# Shaping a minibinder for a DUF5329 protein

The target is a DUF5329 domain-containing protein from Sphaerotilaceae: MRPSLSPIFLAVAFSASLAVPMSAWADPLPPGAKAEVTALLGKLTASSCEFNRNGDWHSAAEAKSHLERKLSYLEDKNLVKTAEQFIERGASKSSMSGKPYLVRCGGAAPVESKTWLTRELAAVRAAGKGASAPSPSR

The starting binder is a helical miniprotein of 74 residues: MTPAQRTMRSIKRILRRIDRRLERGPATEIELAQLYDILLDAAGMAQKAGLTPEFRRYWERYRGKIQRAKERLQ

Predicted starting complex, target first:
């Protein structure tokens, strides 16, 4: 019997895993809802807003990263199917402190994250409807 | 003690809340999501304090505990 040939096959298998695919057994957000959440998080970073979690202000990039990790978890557990559910279950308040998340943008007074994201979701939806009906270029 | 060491002590206290909940018995899917949210906030505290390398093993440990508890629920 020839030992030591099997390790070569195992090493090749490991190199193919650099691109981690989304879990196929998870029940992710439907594509429309996923696009809406992605657009919401993009609005956060594009506006240079800050996010208050547990009394500390975080940059837009830190907030986006945190919310993306929560989104991944909620999708993996089938706990979110709509952008509204993501806002309520993932982006509204801390399980650690029980305090609402806050958003402040461009020196404006802070508002609750739920309120801010709900308003921005309406704007995302309005922009999507305008894009489906071509209008004169501006 | 340094501010980073005080922060890490606070983080460990927070993480023990996850242990205490899981030790009491089975958790619902909603409760497990809340425990994961606690873990995410602890990770954010570690990142803000420059403790990401030290925190990494706690992240893997507690993420694993929550995942195994989820798998028991089906």
């Amino acid at each position: 019997m020839r030992p030591s040939l099997s390790p070569i096959f195992l090493a090749v298998a490991f190199s193919a895993s650099l691109a981690v695919p989304m879990s196929a057994w998870a029940d992710p957000l439907p594509p429309g809802a996923k696009a809406e959440v992605t657009a919401l998080l993009g609005k956060l970073t594009a506006s240079s807003c800050e996010f208050n979690r547990n009394g500390d202000w975080h940059s837009a990039a830190e907030a986006k990263s945190h919310l993306e990790r929560k989104l991944s978890y909620l999708e993996d557990k089938n706990l979110v199917k709509t952008a509204e559910q993501f806002i309520e279950r993932g982006a509204s308040k801390s399980s650690m402190s029980g305090k609402p998340y806050l958003v402040r943008c461009g020196g404006a007074a802070p508002v609750e994250s739920k309120t801010w994201l709900t308003r921005e979701l309406a704007a995302v939806r309005a922009a999507g409807k305008g894009a489906s009906a071509p209008s004169p270029s501006r | 003690m340094t501010p980073a060491q005080r922060t890490m002590r606070s983080i460990k206290r927070i993480l023990r809340r996850i242990d205490r909940r899981l030790e009491r018995g089975p958790a619902t899917e909603i409760e497990l999501a809340q425990l994961y949210d606690i873990l995410l906030d602890a990770a954010g505290m570690a990142q803000k304090a420059g403790l990401t390398p030290e925190f990494r093993r706690y992240w893997e440990r507690y993420r694993g505990k929550i995942q195994r508890a989820k798998e028991r629920l089906q």

The site combines a helical face of the target (H66, R69, K70, Y73, K77), strand residues R53 and D56, and loops carrying N54, L79 and S94 through M96. The binder lays its second helix across this surface, while its first helix reaches target M96 and its third reaches target K77.

Every structure and binding effect here is predicted by computation; none is measured in a laboratory. Each round changes the binder and compares it with the reference, the best design up to that point.

## Round 1: R17Y/L40Q

We begin with R17Y/L40Q, which ranks worse than the starting design. In the reference, binder R17 on helix 1 hydrogen-bonds to the backbone of target M96, and binder L40 on helix 2 rests against target H66, R69 and K70. The variant cannot be placed reliably, so its contacts are unknown. Either the lost arginine or the more polar side chain at 40 could be responsible.

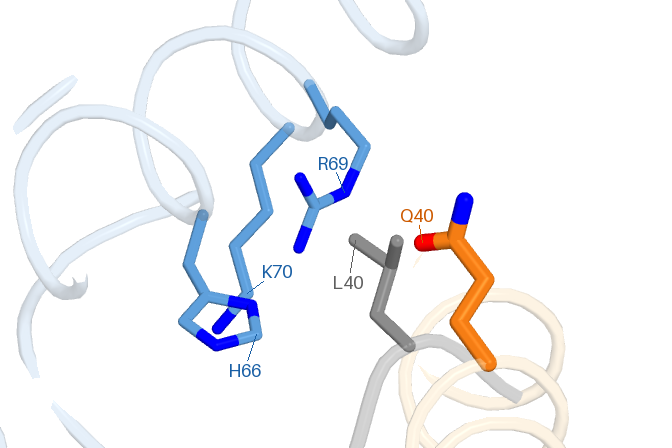
L40Q beside target H66, R69 and K70, with the old side chain in gray, the new one in orange and the target's residues in blue. In every panel, a dashed line is a polar contact in that particular model; a bond that most other predictions lack is treated as absent in the text.

## Round 2: Y36F/K70H

Y36F/K70H is predicted to bind far better, and it becomes the reference. On helix 2, binder F36 lies against target Y73 just as the tyrosine did, minus the hydroxyl. On helix 3, binder H70 takes over the lysine's contact with target K77, and elsewhere binder I30 now meets target R89. Swapping a lysine for a mostly neutral histidine plausibly eases repulsion from K77, though we cannot divide the credit between the changes.

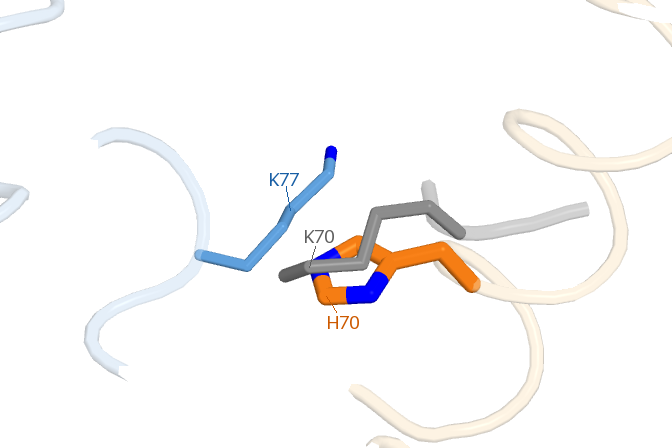
Binder K70H next to target K77.

## Round 3: F36Q/D37E

For F36Q/D37E, the predicted effect is strongly negative. Binder D37, in the middle of helix 2, forms a salt bridge with target K70 and hydrogen-bonds to both the side chain and backbone of target S95. Glutamate keeps the charge but reaches farther, while glutamine at 36 removes the ring beside target Y73. No dependable arrangement of the complex emerges, so either loss of fit remains a possibility.

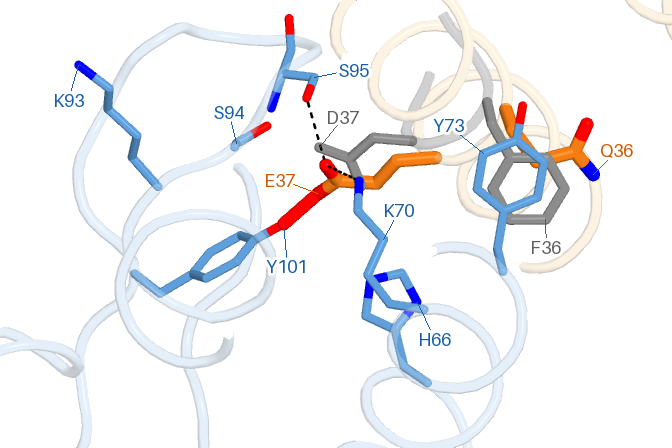
F36Q/D37E among target K70, Y73, S95 and Y101.

## Round 4: L32F/A33L

Next, L32F/A33L ranks much worse. Binder L32 only grazes target Y73, whereas F32 makes a backbone hydrogen bond with it. Binder L33 keeps the alanine's contact with Y73 and adds target L74. Yet binder I30 loses target R89, and binder M45 loses target M96. Extra bulk near the start of helix 2 may disturb how the whole helix sits.

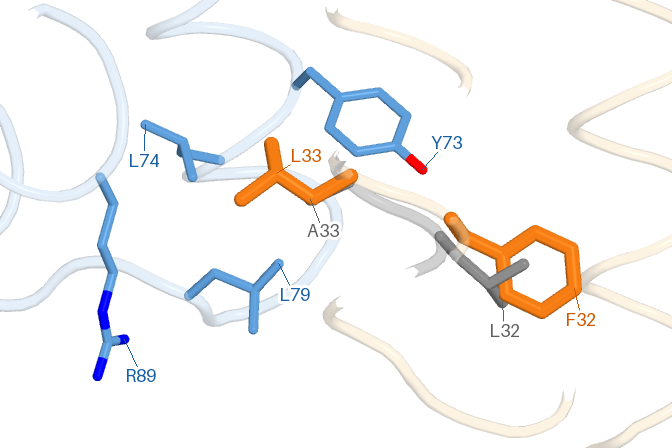
L32F/A33L near target Y73, L74, L79 and R89.

## Round 5: I14R/A33S

I14R/A33S is predicted to diminish binding sharply. Binder R14 on helix 1 still touches target M96, as the isoleucine did. Binder S33 stays against target Y73 and adds hydrogen bonds involving target K70 and Y73. But the binder moves: its D37 loses the target S95 backbone, D41 loses target S94, and M45 loses target M96. The new polar contacts seem a poor trade for that grip on the loop.

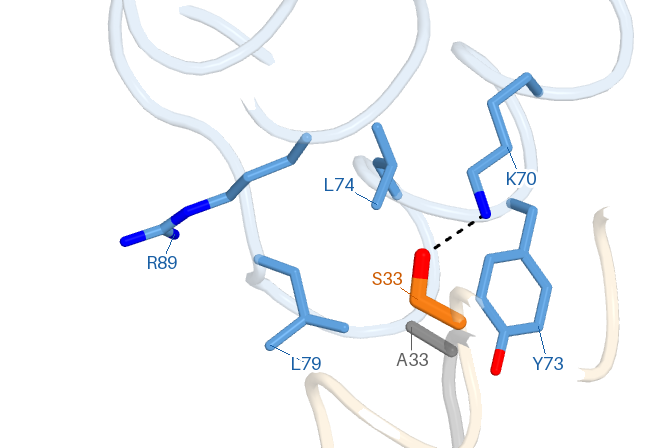
A33S with target K70, Y73 and L74.

## Round 6: D41T/H70F

With D41T/H70F, the design is predicted to bind far worse. Binder D41 on helix 2 has a salt bridge to target R53 and hydrogen bonds to target N54 and S94. Threonine loses all of these, keeping only the contact with target M96, which binder M45 gives up. Binder F70 still meets target K77 as the histidine did, so the dismantled polar network is the likelier cause.

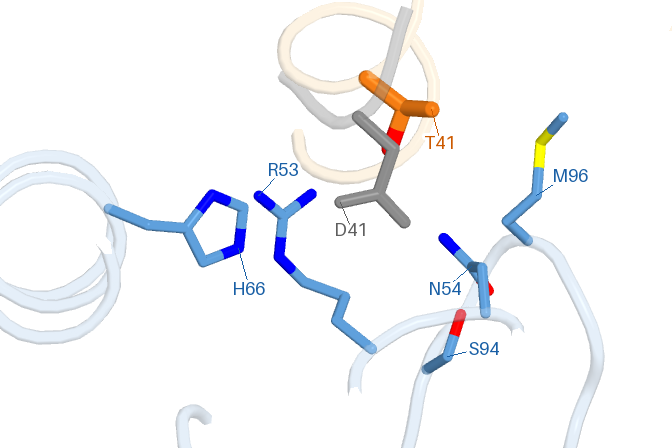
D41T facing target R53, N54, S94 and M96.

## Round 7: E29Q/F36L

The pair E29Q/F36L ranks far below the reference. Binder E29, at the start of helix 2, sits against target L79, and glutamine removes its charge. Leucine at 36 remains hydrophobic but offers target Y73 no flat ring. That may matter, although the modelled complex is too uncertain to show it.

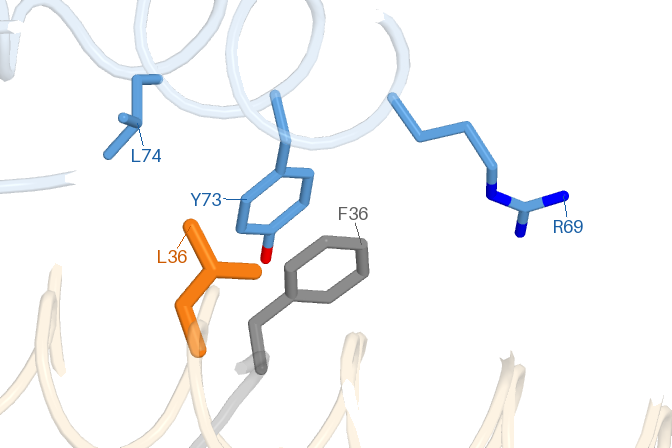
F36L beside target R69, Y73 and L74.

## Round 8: F36A/D37L

F36A/D37L has a large negative predicted effect. Alanine removes most of the surface that binder F36 presents to target Y73. Leucine at 37 can neither pair with the charge of target K70 nor accept hydrogen bonds from target S95. We get no trustworthy placement, so this explanation rests on chemistry alone.

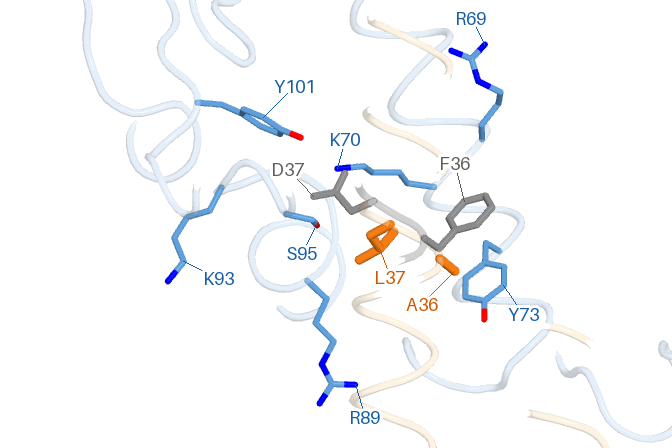
F36A/D37L near target K70, Y73 and S95.

## Round 9: F36H/D41Q

Now take F36H/D41Q, which is predicted to weaken binding greatly. Binder H36 still lies against target Y73. Binder Q41 keeps the hydrogen bonds to target N54 and S94 and touches R53, H66 and M96, but the salt bridge to R53 is gone. Binder D37 gains a hydrogen bond to target H66, while binder M45 loses M96. The missing charge, the more polar ring, or both may outweigh what is preserved.

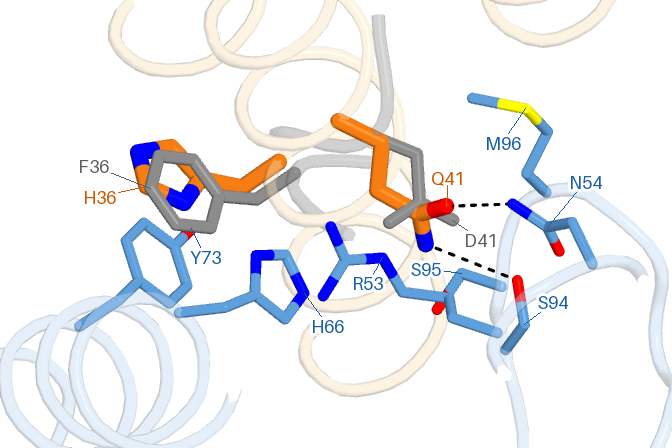
F36H/D41Q with target R53, N54, Y73, S94 and M96.

## Round 10: R17G/D41E

R17G/D41E ranks about level with the reference, which stays in place. Glycine gives up binder R17's hydrogen bond and packing with target M96. Binder E41 loses target S94 but retains the R53 salt bridge, the N54 hydrogen bond and the M96 contact. This suggests that an acid of either length can serve at 41 and that R17 is dispensable, unless the changes offset each other.

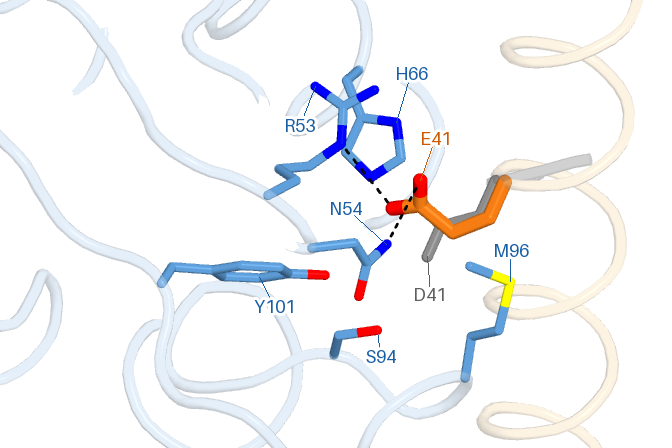
D41E among target R53, N54, S94 and M96.

## Round 11: R17A/I66P

R17A/I66P is predicted to bind much worse. Binder A17 no longer reaches target M96. On helix 3, proline loses binder I66's light touch on target Y73, and binder H70 parts from target K77. Since removing R17 was tolerated in the previous round, suspicion falls on the proline, which lacks the backbone NH a helix needs and may distort it.

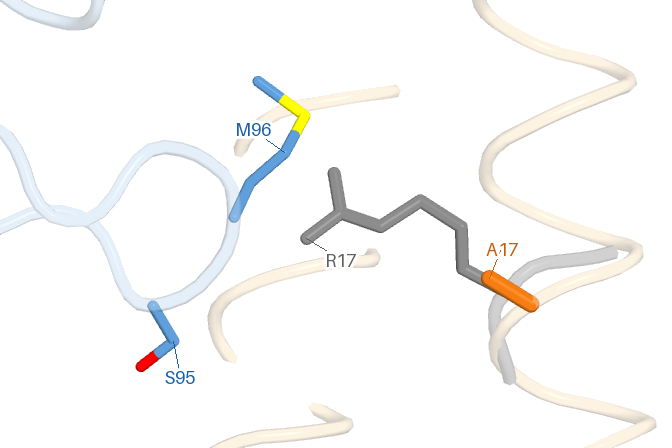
R17A near target S95 and M96.

## Round 12: L32I/A33M

The predicted effect of L32I/A33M is heavily negative. In the reference, binder L32 brushes target Y73 and the small A33 sits directly against it. The variant has no credible placement to inspect. As with leucine in round 4, a large side chain at 33 may crowd this spot, though position 32 changes in both cases too.

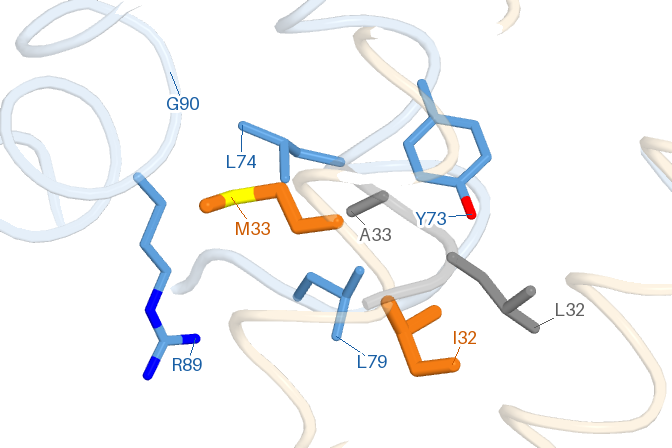
L32I/A33M near target Y73, L74, L79 and R89.

## Round 13: G44D/E71D

G44D/E71D is predicted to boost binding and is carried forward. Binder G44 on helix 2 has no lasting contact, but aspartate there forms a salt bridge with target R53. Position 71 on helix 3 makes no persistent contact as either acid. The new charge pair is therefore the likely source of the gain, although G44D is not tested alone.

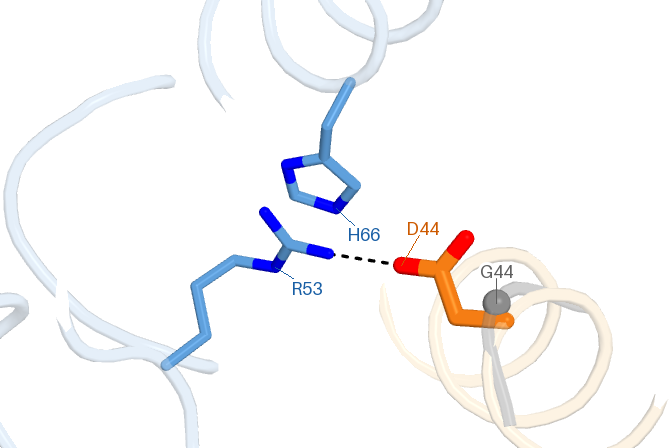
G44D beside target R53 and H66.

## Round 14: E29D/L32K

Against this reference, E29D/L32K ranks worse. Binder D29 keeps target L79 and adds a salt bridge to target K77, but K32 puts a positive charge close to that same lysine, where leucine merely skimmed Y73. The binder settles differently. Its D37, L40 and L73 gain contacts with target Y101, H66 and Y73 respectively, while its R17 loses packing with M96, I30 loses R89, and K48 loses its salt bridge to D56. Repulsion from K77 may drive the move.

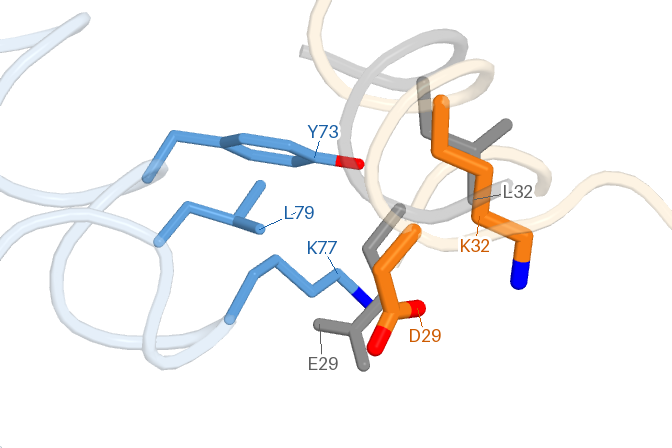
E29D/L32K with target Y73, K77 and L79.

## Round 15: L40D/D41N

L40D/D41N is predicted to reduce binding. Binder L40 lies along target R69 and K70; aspartate forms a salt bridge with R69 but lets go of K70. Binder N41 keeps target N54 and M96 and trades a hydrogen bond to S94 for one to R53. The bridge from binder K48 to target D56 also disappears. A new charge pair apparently does not repay the lost nonpolar surface at 40 and lost charge at 41.

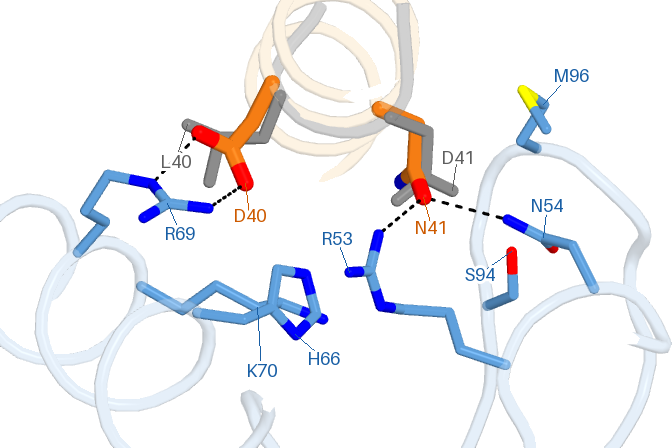
L40D/D41N among target R53, N54, R69, K70 and S94.

## Round 16: E29A/A43S

For E29A/A43S, the predicted effect is positive, making it the new reference. Binder A29 keeps the glutamate's contact with target L79. Farther along helix 2, binder S43 just reaches target R69, where alanine had no regular partner. A small nonpolar residue may suit the neighboring leucine better than a charged one, but these modest contact differences do not really explain the gain.

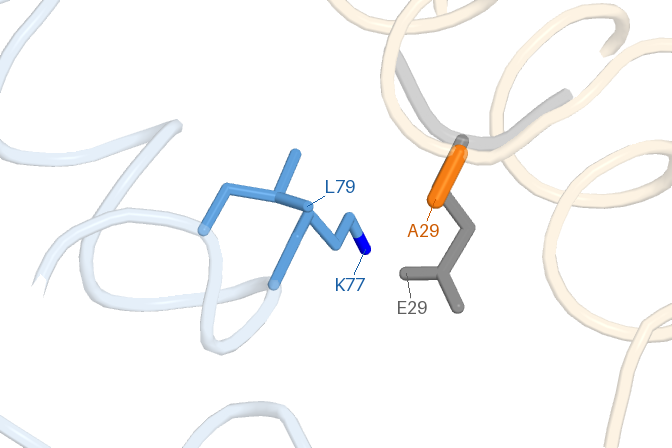
E29A near target K77 and L79.

## Round 17: R17Y/D44S

R17Y/D44S is predicted to bind worse. Binder Y17 loses the arginine's hold on target M96, and binder S44 offers target R53 a hydrogen bond in place of a salt bridge. Together with round 13, this supports a negative charge at 44. The tyrosine may also contribute, since it appears in the unfavorable pair of round 1.

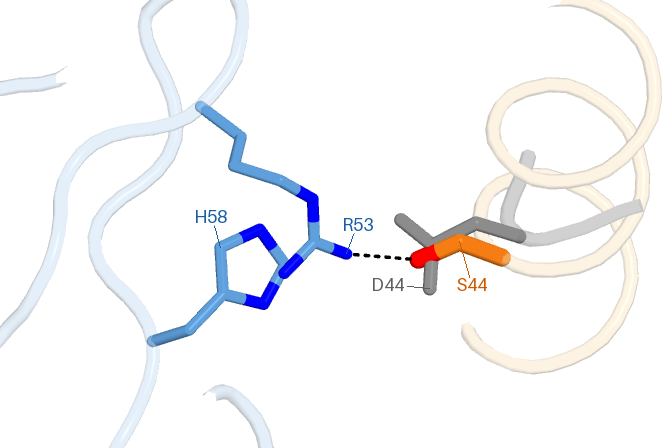
D44S beside target R53 and H58.

## Round 18: I14S/I30V

I14S/I30V ranks below the reference. Binder I14 rests on target M96 and binder I30 on target R89. Serine hardly reaches M96, and valine only skims R89 and L79. Packing also lapses between binder R17 and target M96 and between binder D37 and target K70, and the bridge from binder K48 to target D56 opens. Shortening both isoleucines probably loosens the fit.

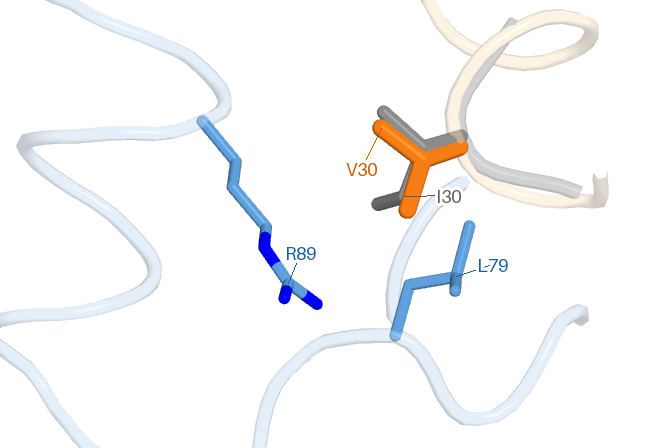
I30V near target L79 and R89.

## Round 19: F36L/D37L

F36L/D37L is predicted to diminish binding severely. The leucines replace the binder's ring against target Y73 and the carboxylate that engages target K70 and S95. The resulting complex is too uncertain to read. As in round 8, hydrophobic bulk seems no substitute for this aromatic and acidic pair.

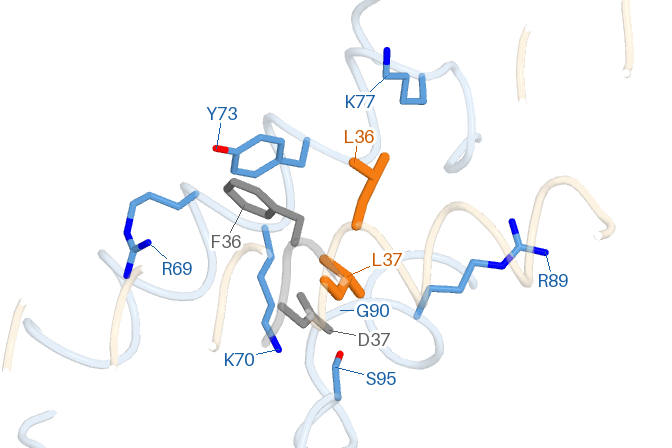
F36L/D37L among target K70, Y73 and S95.

## What this target wants

The best design is the reference from round 16, carrying E29A/Y36F/A43S/G44D/K70H/E71D. It ranks far better than the start, and its interface is predicted with confidence.

Its sequence is: MTPAQRTMRSIKRILRRIDRRLERGPATAIELAQLFDILLDASDMAQKAGLTPEFRRYWERYRGKIQRAHDRLQ

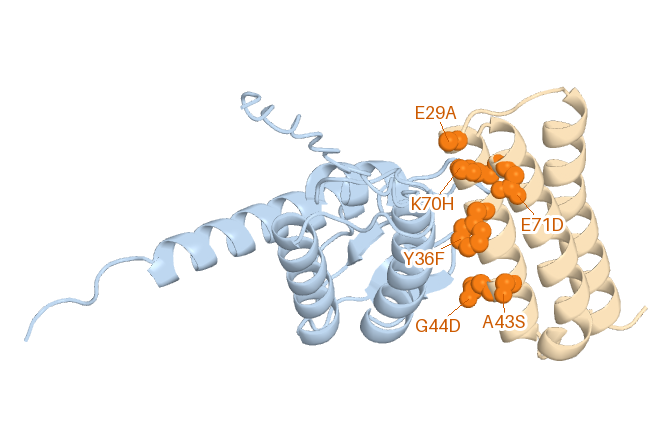
The whole final complex, with the target in pale blue, the binder in pale orange and the side chains that differ from the start as orange spheres.

The predictions favor a second helix that presents acids to the target's basic and polar groups. Binder D37 engages target K70 and S95, an acid at 41 meets N54 and M96, and D44 pairs with R53. Binder K48 supplies the opposite charge for target D56.

Around these, they favor close nonpolar packing: phenylalanine at 36 and alanine at 33 against target Y73, leucine at 40 along H66 and R69, and isoleucines at 14 and 38 on M96. Binder I30 and A29 cover target R89 and L79. Beside target K77, the preferred design has histidine at 70 and a hydrogen bond from Q67. Binder R17 touches M96 but appears less essential.

The predictions argue against enlarging 33, replacing the ring at 36 with an aliphatic or polar side chain, altering D37, neutralizing 41 or 44, making 40 polar, bringing a lysine close to target K77, or putting proline in helix 3. Because every change comes in a pair, each of these preferences is an inference. Across the rounds, a new contact tends to help only when the existing grip on the target survives.